# Fitting a nanobody to a polyketide synthase regulator

How do you cover a surface where oily and charged side chains sit next to each other? Burying hydrocarbon generally pays, while stripping water from a charge carries a cost. A largely helical site on our target, a regulator of polyketide synthase expression from Actinomycetes, presents both at once.

The target sequence: MLARELLPERALMGDASAIVALHTDVMRPLADAGPTLIETLDAYLDCGGAIEACARKLFVHPNTVRYRLKRITDFTGRDPTQPRDAYVLRVAATVGQLNYPTPH

The starting nanobody: EVQLVESGGGLVQPGGSLTLSCAASGSISSMKAMAWYRQAPGKKRELVAGILPGGGTIYADSVKGRFTISRDNAKNSVYLQMNSLRAEDTAVYYCAVMLGLEPGSRHWGQGTLVTVSS

This is the structural model for those sequences.
Amino acid sequence: MLARELLPERALMGDASAIVALHTDVMRPLADAGPTLIETLDAYLDCGGAIEACARKLFVHPNTVRYRLKRITDFTGRDPTQPRDAYVLRVAATVGQLNYPTPH
Amino acid sequence: EVQLVESGGGLVQPGGSLTLSCAASGSISSMKAMAWYRQAPGKKRELVAGILPGGGTIYADSVKGRFTISRDNAKNSVYLQMNSLRAEDTAVYYCAVMLGLEPGSRHWGQGTLVTVSS
């Protein structure tokens, strides 16, 4: 069973199809939406899922954070407030960044 | 400001081993992802190994089974154990830290040269 629920584990084992799927499903939609959603996701995960702490870090209202988390879910199909999906989102972003060619 | 200091590079014979070290200074309080990249002359910089905040690891196919990345969070350090070295592993090895999830949030060290030659 090639379940999307195993994508991060497969990507961490070097499965190229899983890495491509995470990029397609997560990184591309978030990049196309601009920097705000990725910035919010980063802050939310760094705050351990605490919306009020995330809101303080971003200098926005907690309801703005909730709205942006919903937008992330709409674009990626992964809900950052669910622990498993948050792990998927974190792996996708990190693997995508690790594999992207960048100028120095 | 974050500074990355690589060490452990040098000249080694084929089949030999080296351990690269990278110490991060500054505030990396959220245990961001860290990685080793390498760049051979005339080639693009490529990922060698990465280690995620939760401890997950990723390796380039060319180094799987030979290289091991590890991290010491207390020392803000990441290591690359390189075994069974080959001539094609010759490169400047760069430590990197991903300070956030955005593209372009990667911060680089200055690199350490590894030469694998008879």

Every structure and outcome here is a computed prediction, not a laboratory measurement. Numbering runs sequentially along each chain, without an antibody scheme. Each variant is compared with the reference, the best design so far, which is initially the starting nanobody.

## L52W

Does L52W strengthen or weaken the predicted complex? It weakens it greatly. In the reference, L52 of the binding loop CDR2 rests against target L12 and T94. Tryptophan leaves no reliable pose, perhaps because its rings need more room than is available.

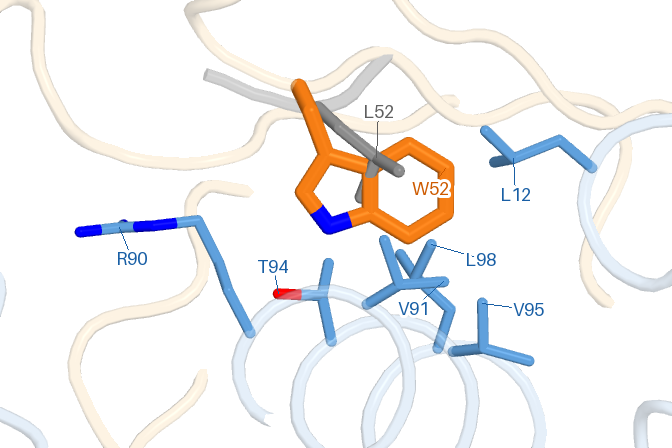
L52W overlaid on the reference pose near target L12 and T94, with the old side chain gray, the new one orange and target residues blue. The close-ups each come from a single predicted structure, whose polar contacts are dashed; a bond that most other predictions lack is treated as absent in the text.

## L101T

Does L101T tend to improve or spoil modelled binding? It tends to spoil it. L101, in CDR3, lies against target L41, D42 and A93. Threonine is shorter and more polar, so it may cover that patch less well, though the variant's placement is too uncertain to tell.

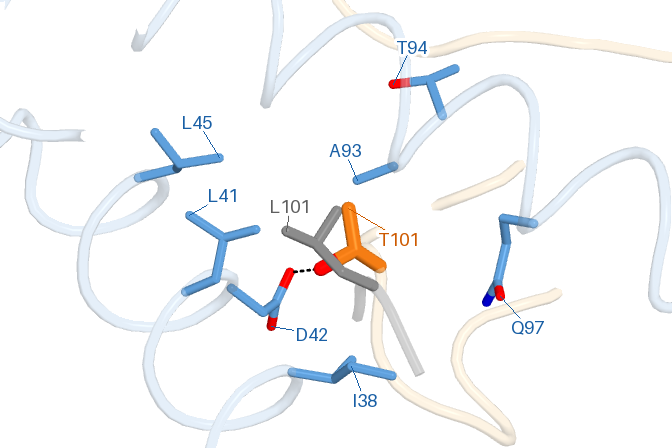
L101T beside target L41, D42 and A93.

## G100H

Would G100H be worth keeping? No, predicted binding declines. G100 in CDR3 only grazes target D42 and Q97, and the histidine variant has no dependable pose. The loop may need glycine's small size or backbone freedom.

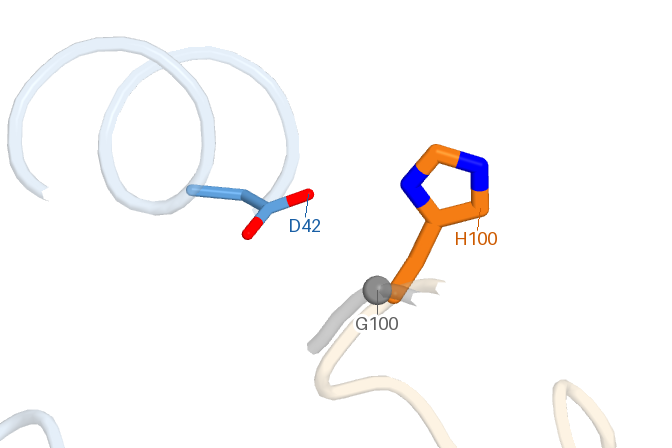
G100H overlaid on the reference pose beside target D42.

## S105D

What does S105D do to the computed strength of the complex? It weakens it. S105 in CDR3 hydrogen-bonds to target Q97. The new arrangement is uncertain, but aspartate lacks serine's hydroxyl donor and brings negative charge toward an acidic site, either of which could hurt.

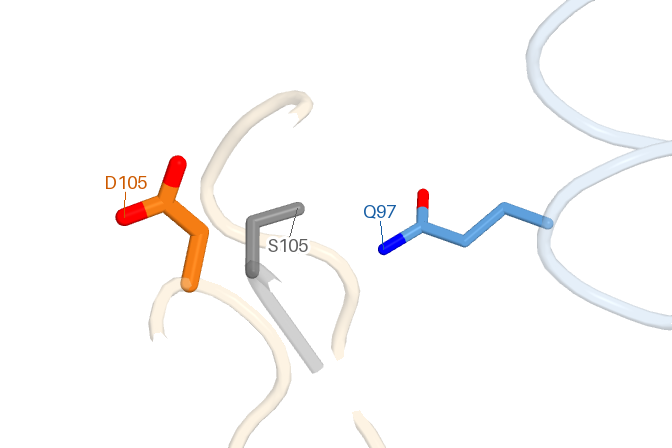
S105D overlaid on the reference pose beside target Q97.

## A35L

Might A35L bind more poorly? Yes, poorer binding is expected. A35 in CDR1 just brushes target L98. Leucine yields no trustworthy pose, suggesting that a light contact need not mean there is space to fill.

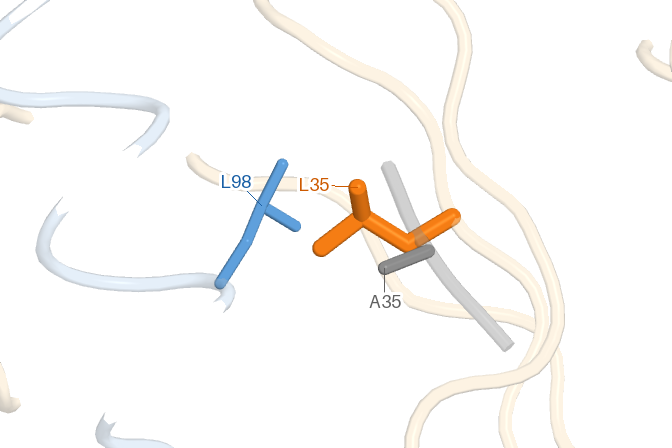
A35L beside target L98.

## I58M/L101K

Does I58M/L101K strengthen or weaken the modelled complex? It weakens it sharply. I58 in CDR2 meets target V95 in the reference, while binder L101 covers target L41, D42 and A93. Lysine might seem a partner for that aspartate, but no convincing pose emerges, and neither edit can be blamed alone.

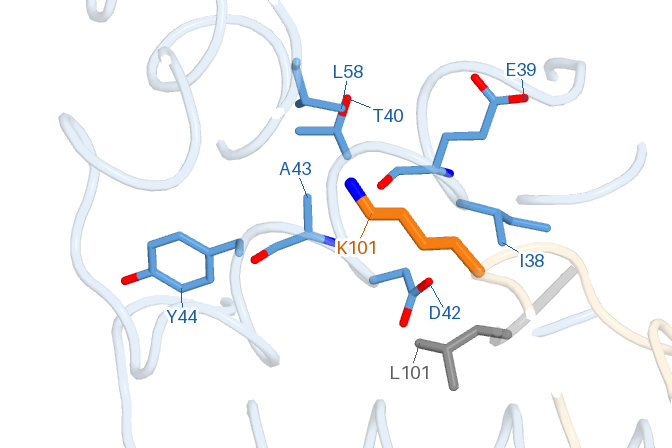
L101K overlaid on the reference pose near target I38, E39 and D42.

## L101N

Is L101N likely to improve or spoil binding? It is predicted to spoil it badly. Leucine's contacts with target L41, D42 and A93 give way to an unresolved interface. As with threonine, a polar group appears to be a poor substitute for this CDR3 hydrocarbon.

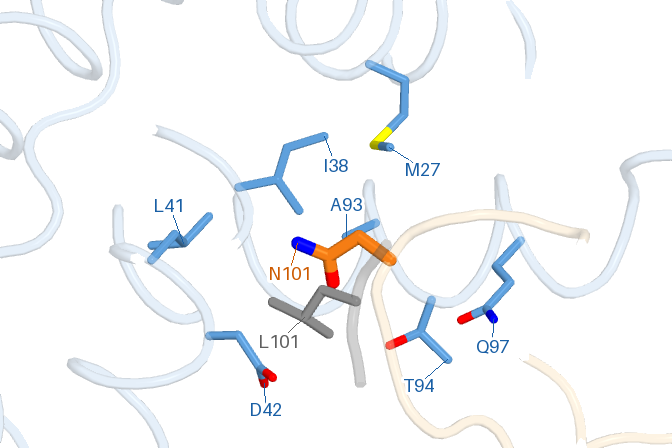
L101N overlaid on the reference pose near target L41, D42 and A93.

## A33E

If A33E were adopted, would it earn its place? No, computed binding falls steeply. A33 in CDR1 sits at the edge of contact with target T94. The variant cannot be placed reliably, plausibly because glutamate forces bulk and charge into close quarters.

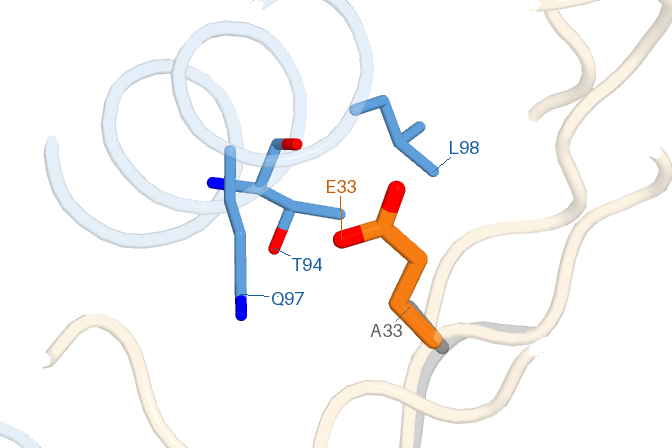
A33E overlaid on the reference pose near target T94, Q97 and L98.

## G55I

What does G55I do to predicted binding? It strengthens it. G55 in CDR2 has no consistent target contact, whereas isoleucine reaches target L12, R90 and V91, probably burying more nonpolar surface.

Other contacts shift. Framework residues Y37 and R45 pick up target T102, while binder Y37, L52 and I58 lose their packing against target L98, L12 and V95, respectively. G55I is carried forward in the new reference.

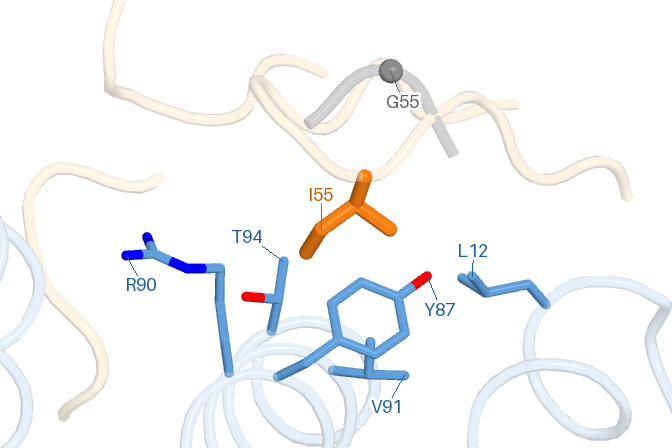
G55I among target L12, R90 and V91.

## L52P

Should we expect poorer binding from L52P? Yes, the prediction is poorer. At this CDR2 position, both leucine and proline touch target T94 and L98, so the contacts do not explain the decline.

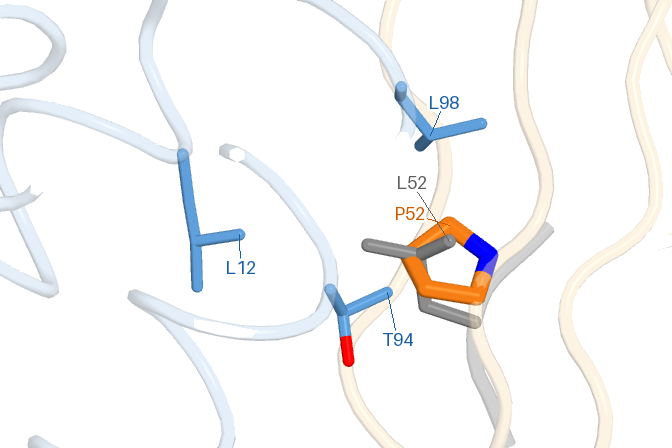
L52P near target L12, T94 and L98.

## L101Q

Does L101Q strengthen or weaken the computed complex? It weakens it. Binder L101 now nestles against target I38, D42 and A93, but glutamine finds no lasting partner. Neighboring E102 also loses its backbone hydrogen bond to target Q97. A new contact between binder I55 and target Y87 apparently cannot compensate.

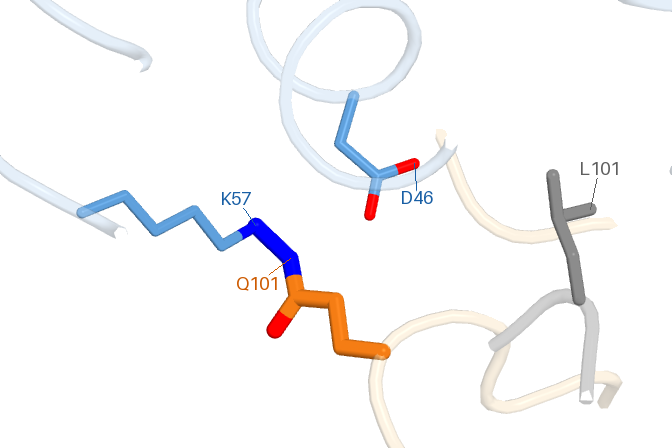
L101Q with the reference binder overlaid on the new pose, showing target D46 and K57.

## I55R/L101I

Does I55R/L101I tend to help or harm predicted binding? It harms it severely. The edits alter both the CDR2 contact with target L12, R90 and V91 and the CDR3 contact with target I38, D42 and A93. No credible pose remains, and the pairing leaves open whether L101I alone would be tolerated.

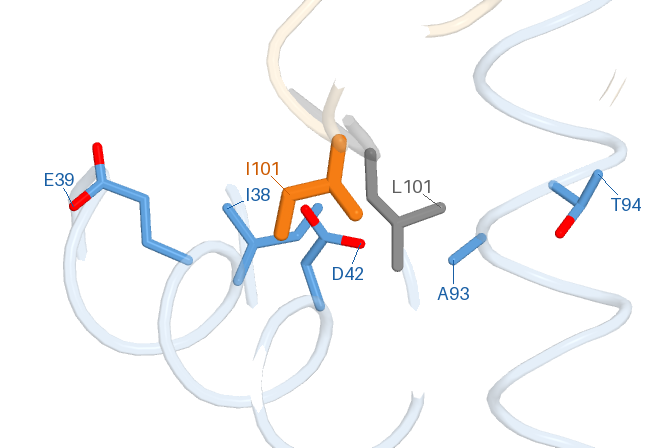
L101I overlaid on the reference pose near target I38, D42 and A93.

## L52V

Would L52V be worth adopting? Yes, modelled binding improves greatly. Valine keeps leucine's contact with target T94 and gives up target L98. Binder A33 now meets that L98, binder I58 regains target V95, and binder Y37 moves to target P101 as it and R45 release target T102.

A compact side chain may let the surrounding surface settle better, without tryptophan's bulk or proline's backbone constraint. The reference now carries L52V/G55I.

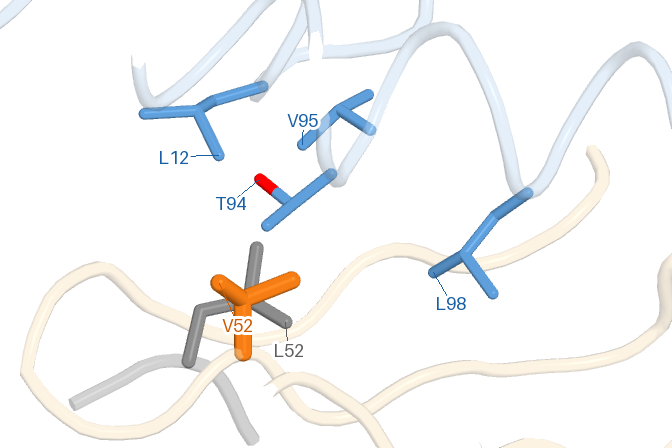
L52V near target T94, V95 and L98.

## A33N/R106Y

What does A33N/R106Y do to the complex? It is predicted to weaken it. In CDR1, N33 retains alanine's contact with target L98 and adds a hydrogen bond to the backbone of target T94. In CDR3, Y106 stays against target P101 but loses arginine's hydrogen bonds to target Q97. Binder M98 and L101 also let go of target L98 and I38, respectively. Either edit could be responsible.

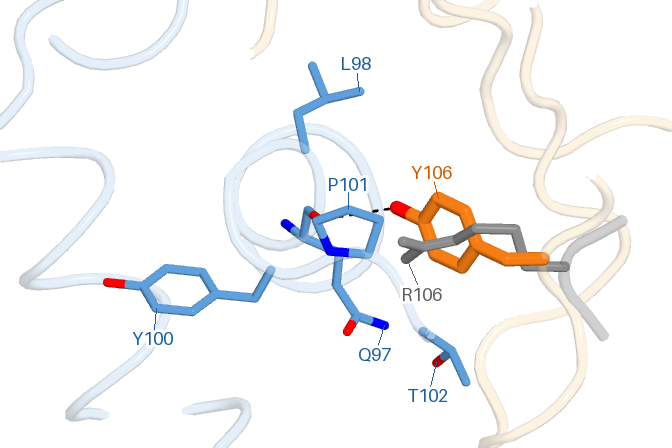
R106Y near target Q97 and P101.

## T57F/L101S

Might T57F/L101S bind less well? Yes, weaker binding is expected. CDR2 position 57 only skims target L12 with either side chain. In CDR3, serine adds hydrogen bonds to target D42 and the A93 backbone but loses leucine's packing against target I38 and D42. Binder R106 also loses its bonds to target Q97. Added hydrogen bonds need not mean a better interface, although the two edits' effects cannot be separated.

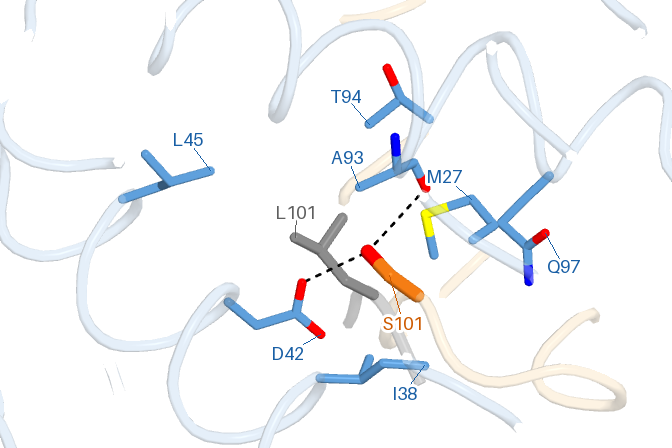
L101S among target I38, D42, A93 and Q97.

## E102R/R106L

Does E102R/R106L strengthen or weaken the predicted complex? It strengthens it. Both edits are in CDR3. E102 holds a negative charge near target D42, whereas R102 forms a salt bridge with target E39 and a backbone hydrogen bond to target Q97. Binder L106 keeps the contact with target P101 while giving up arginine's bonds to Q97.

Trading repulsion for attraction is a plausible explanation, but neither edit is tested alone. Both join the reference.

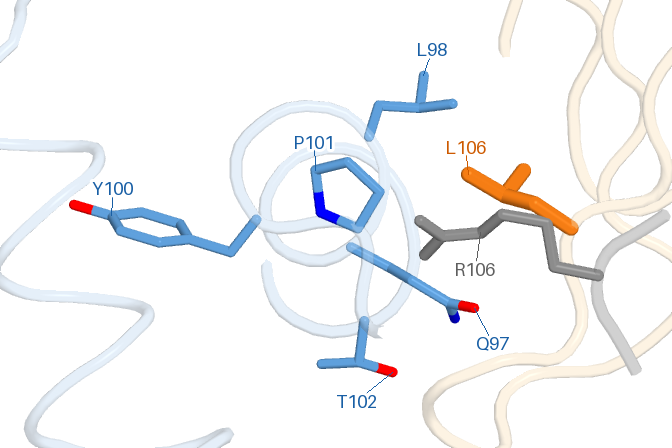
R106L near target Q97 and P101.

## K32H/R102L

Does K32H/R102L tend to improve or spoil computed binding? It spoils it by a wide margin. K32 in CDR1 forms salt bridges with target D42 and D46, while histidine makes no persistent contact. In CDR3, L102 lies against target P35, I38 and E39 but cannot pair with E39's charge. Losing positive partners for this acidic patch probably matters, though each edit's share is unknown.

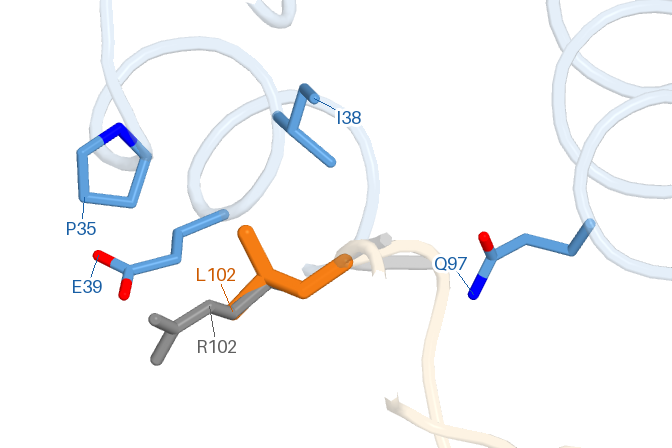
R102L near target P35, I38, E39 and Q97.

## What this target wants from a binder

The best design carries L52V/G55I/E102R/R106L. It has a confidently modelled interface and is predicted to bind far better than the start.

Its sequence: EVQLVESGGGLVQPGGSLTLSCAASGSISSMKAMAWYRQAPGKKRELVAGIVPGIGTIYADSVKGRFTISRDNAKNSVYLQMNSLRAEDTAVYYCAVMLGLRPGSLHWGQGTLVTVSS

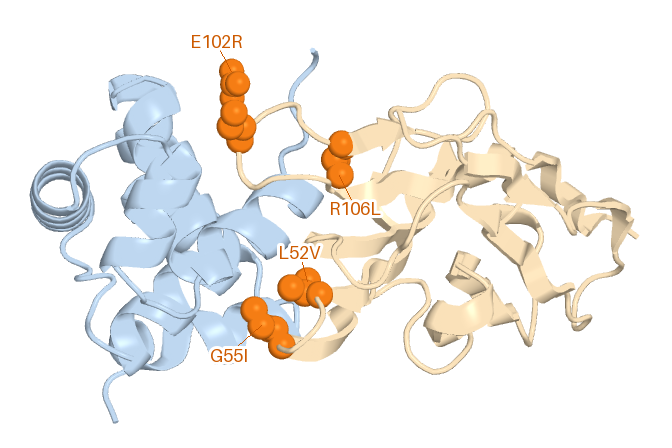
The final complex, with the target pale blue, the binder pale orange and side chains that differ from the start as orange spheres.

The predictions favor carefully sized hydrophobic side chains in CDR2: compact V52 against target T94, I55 reaching target L12, Y87, R90 and V91, and I58 against target L12 and V95. Binder A33, L47 and M98 gather around target L98, whose backbone forms a hydrogen bond with binder Y37. In CDR3, they favor leucine at 101, against target I38, D42 and A93. Every variant replacing it fares worse.

Along the acidic patch, the favored design offers positive charge, with binder K32 facing target D42 and D46, and binder R102 facing target E39, though the evidence comes from paired edits. Binder S105 and the CDR3 backbone supply hydrogen bonds to target Q97.

The predictions argue against polar replacements at binder position 101, tryptophan or proline at 52, and acidic residues at 33 or 105. They also favor leaving binder A35 and G100 small.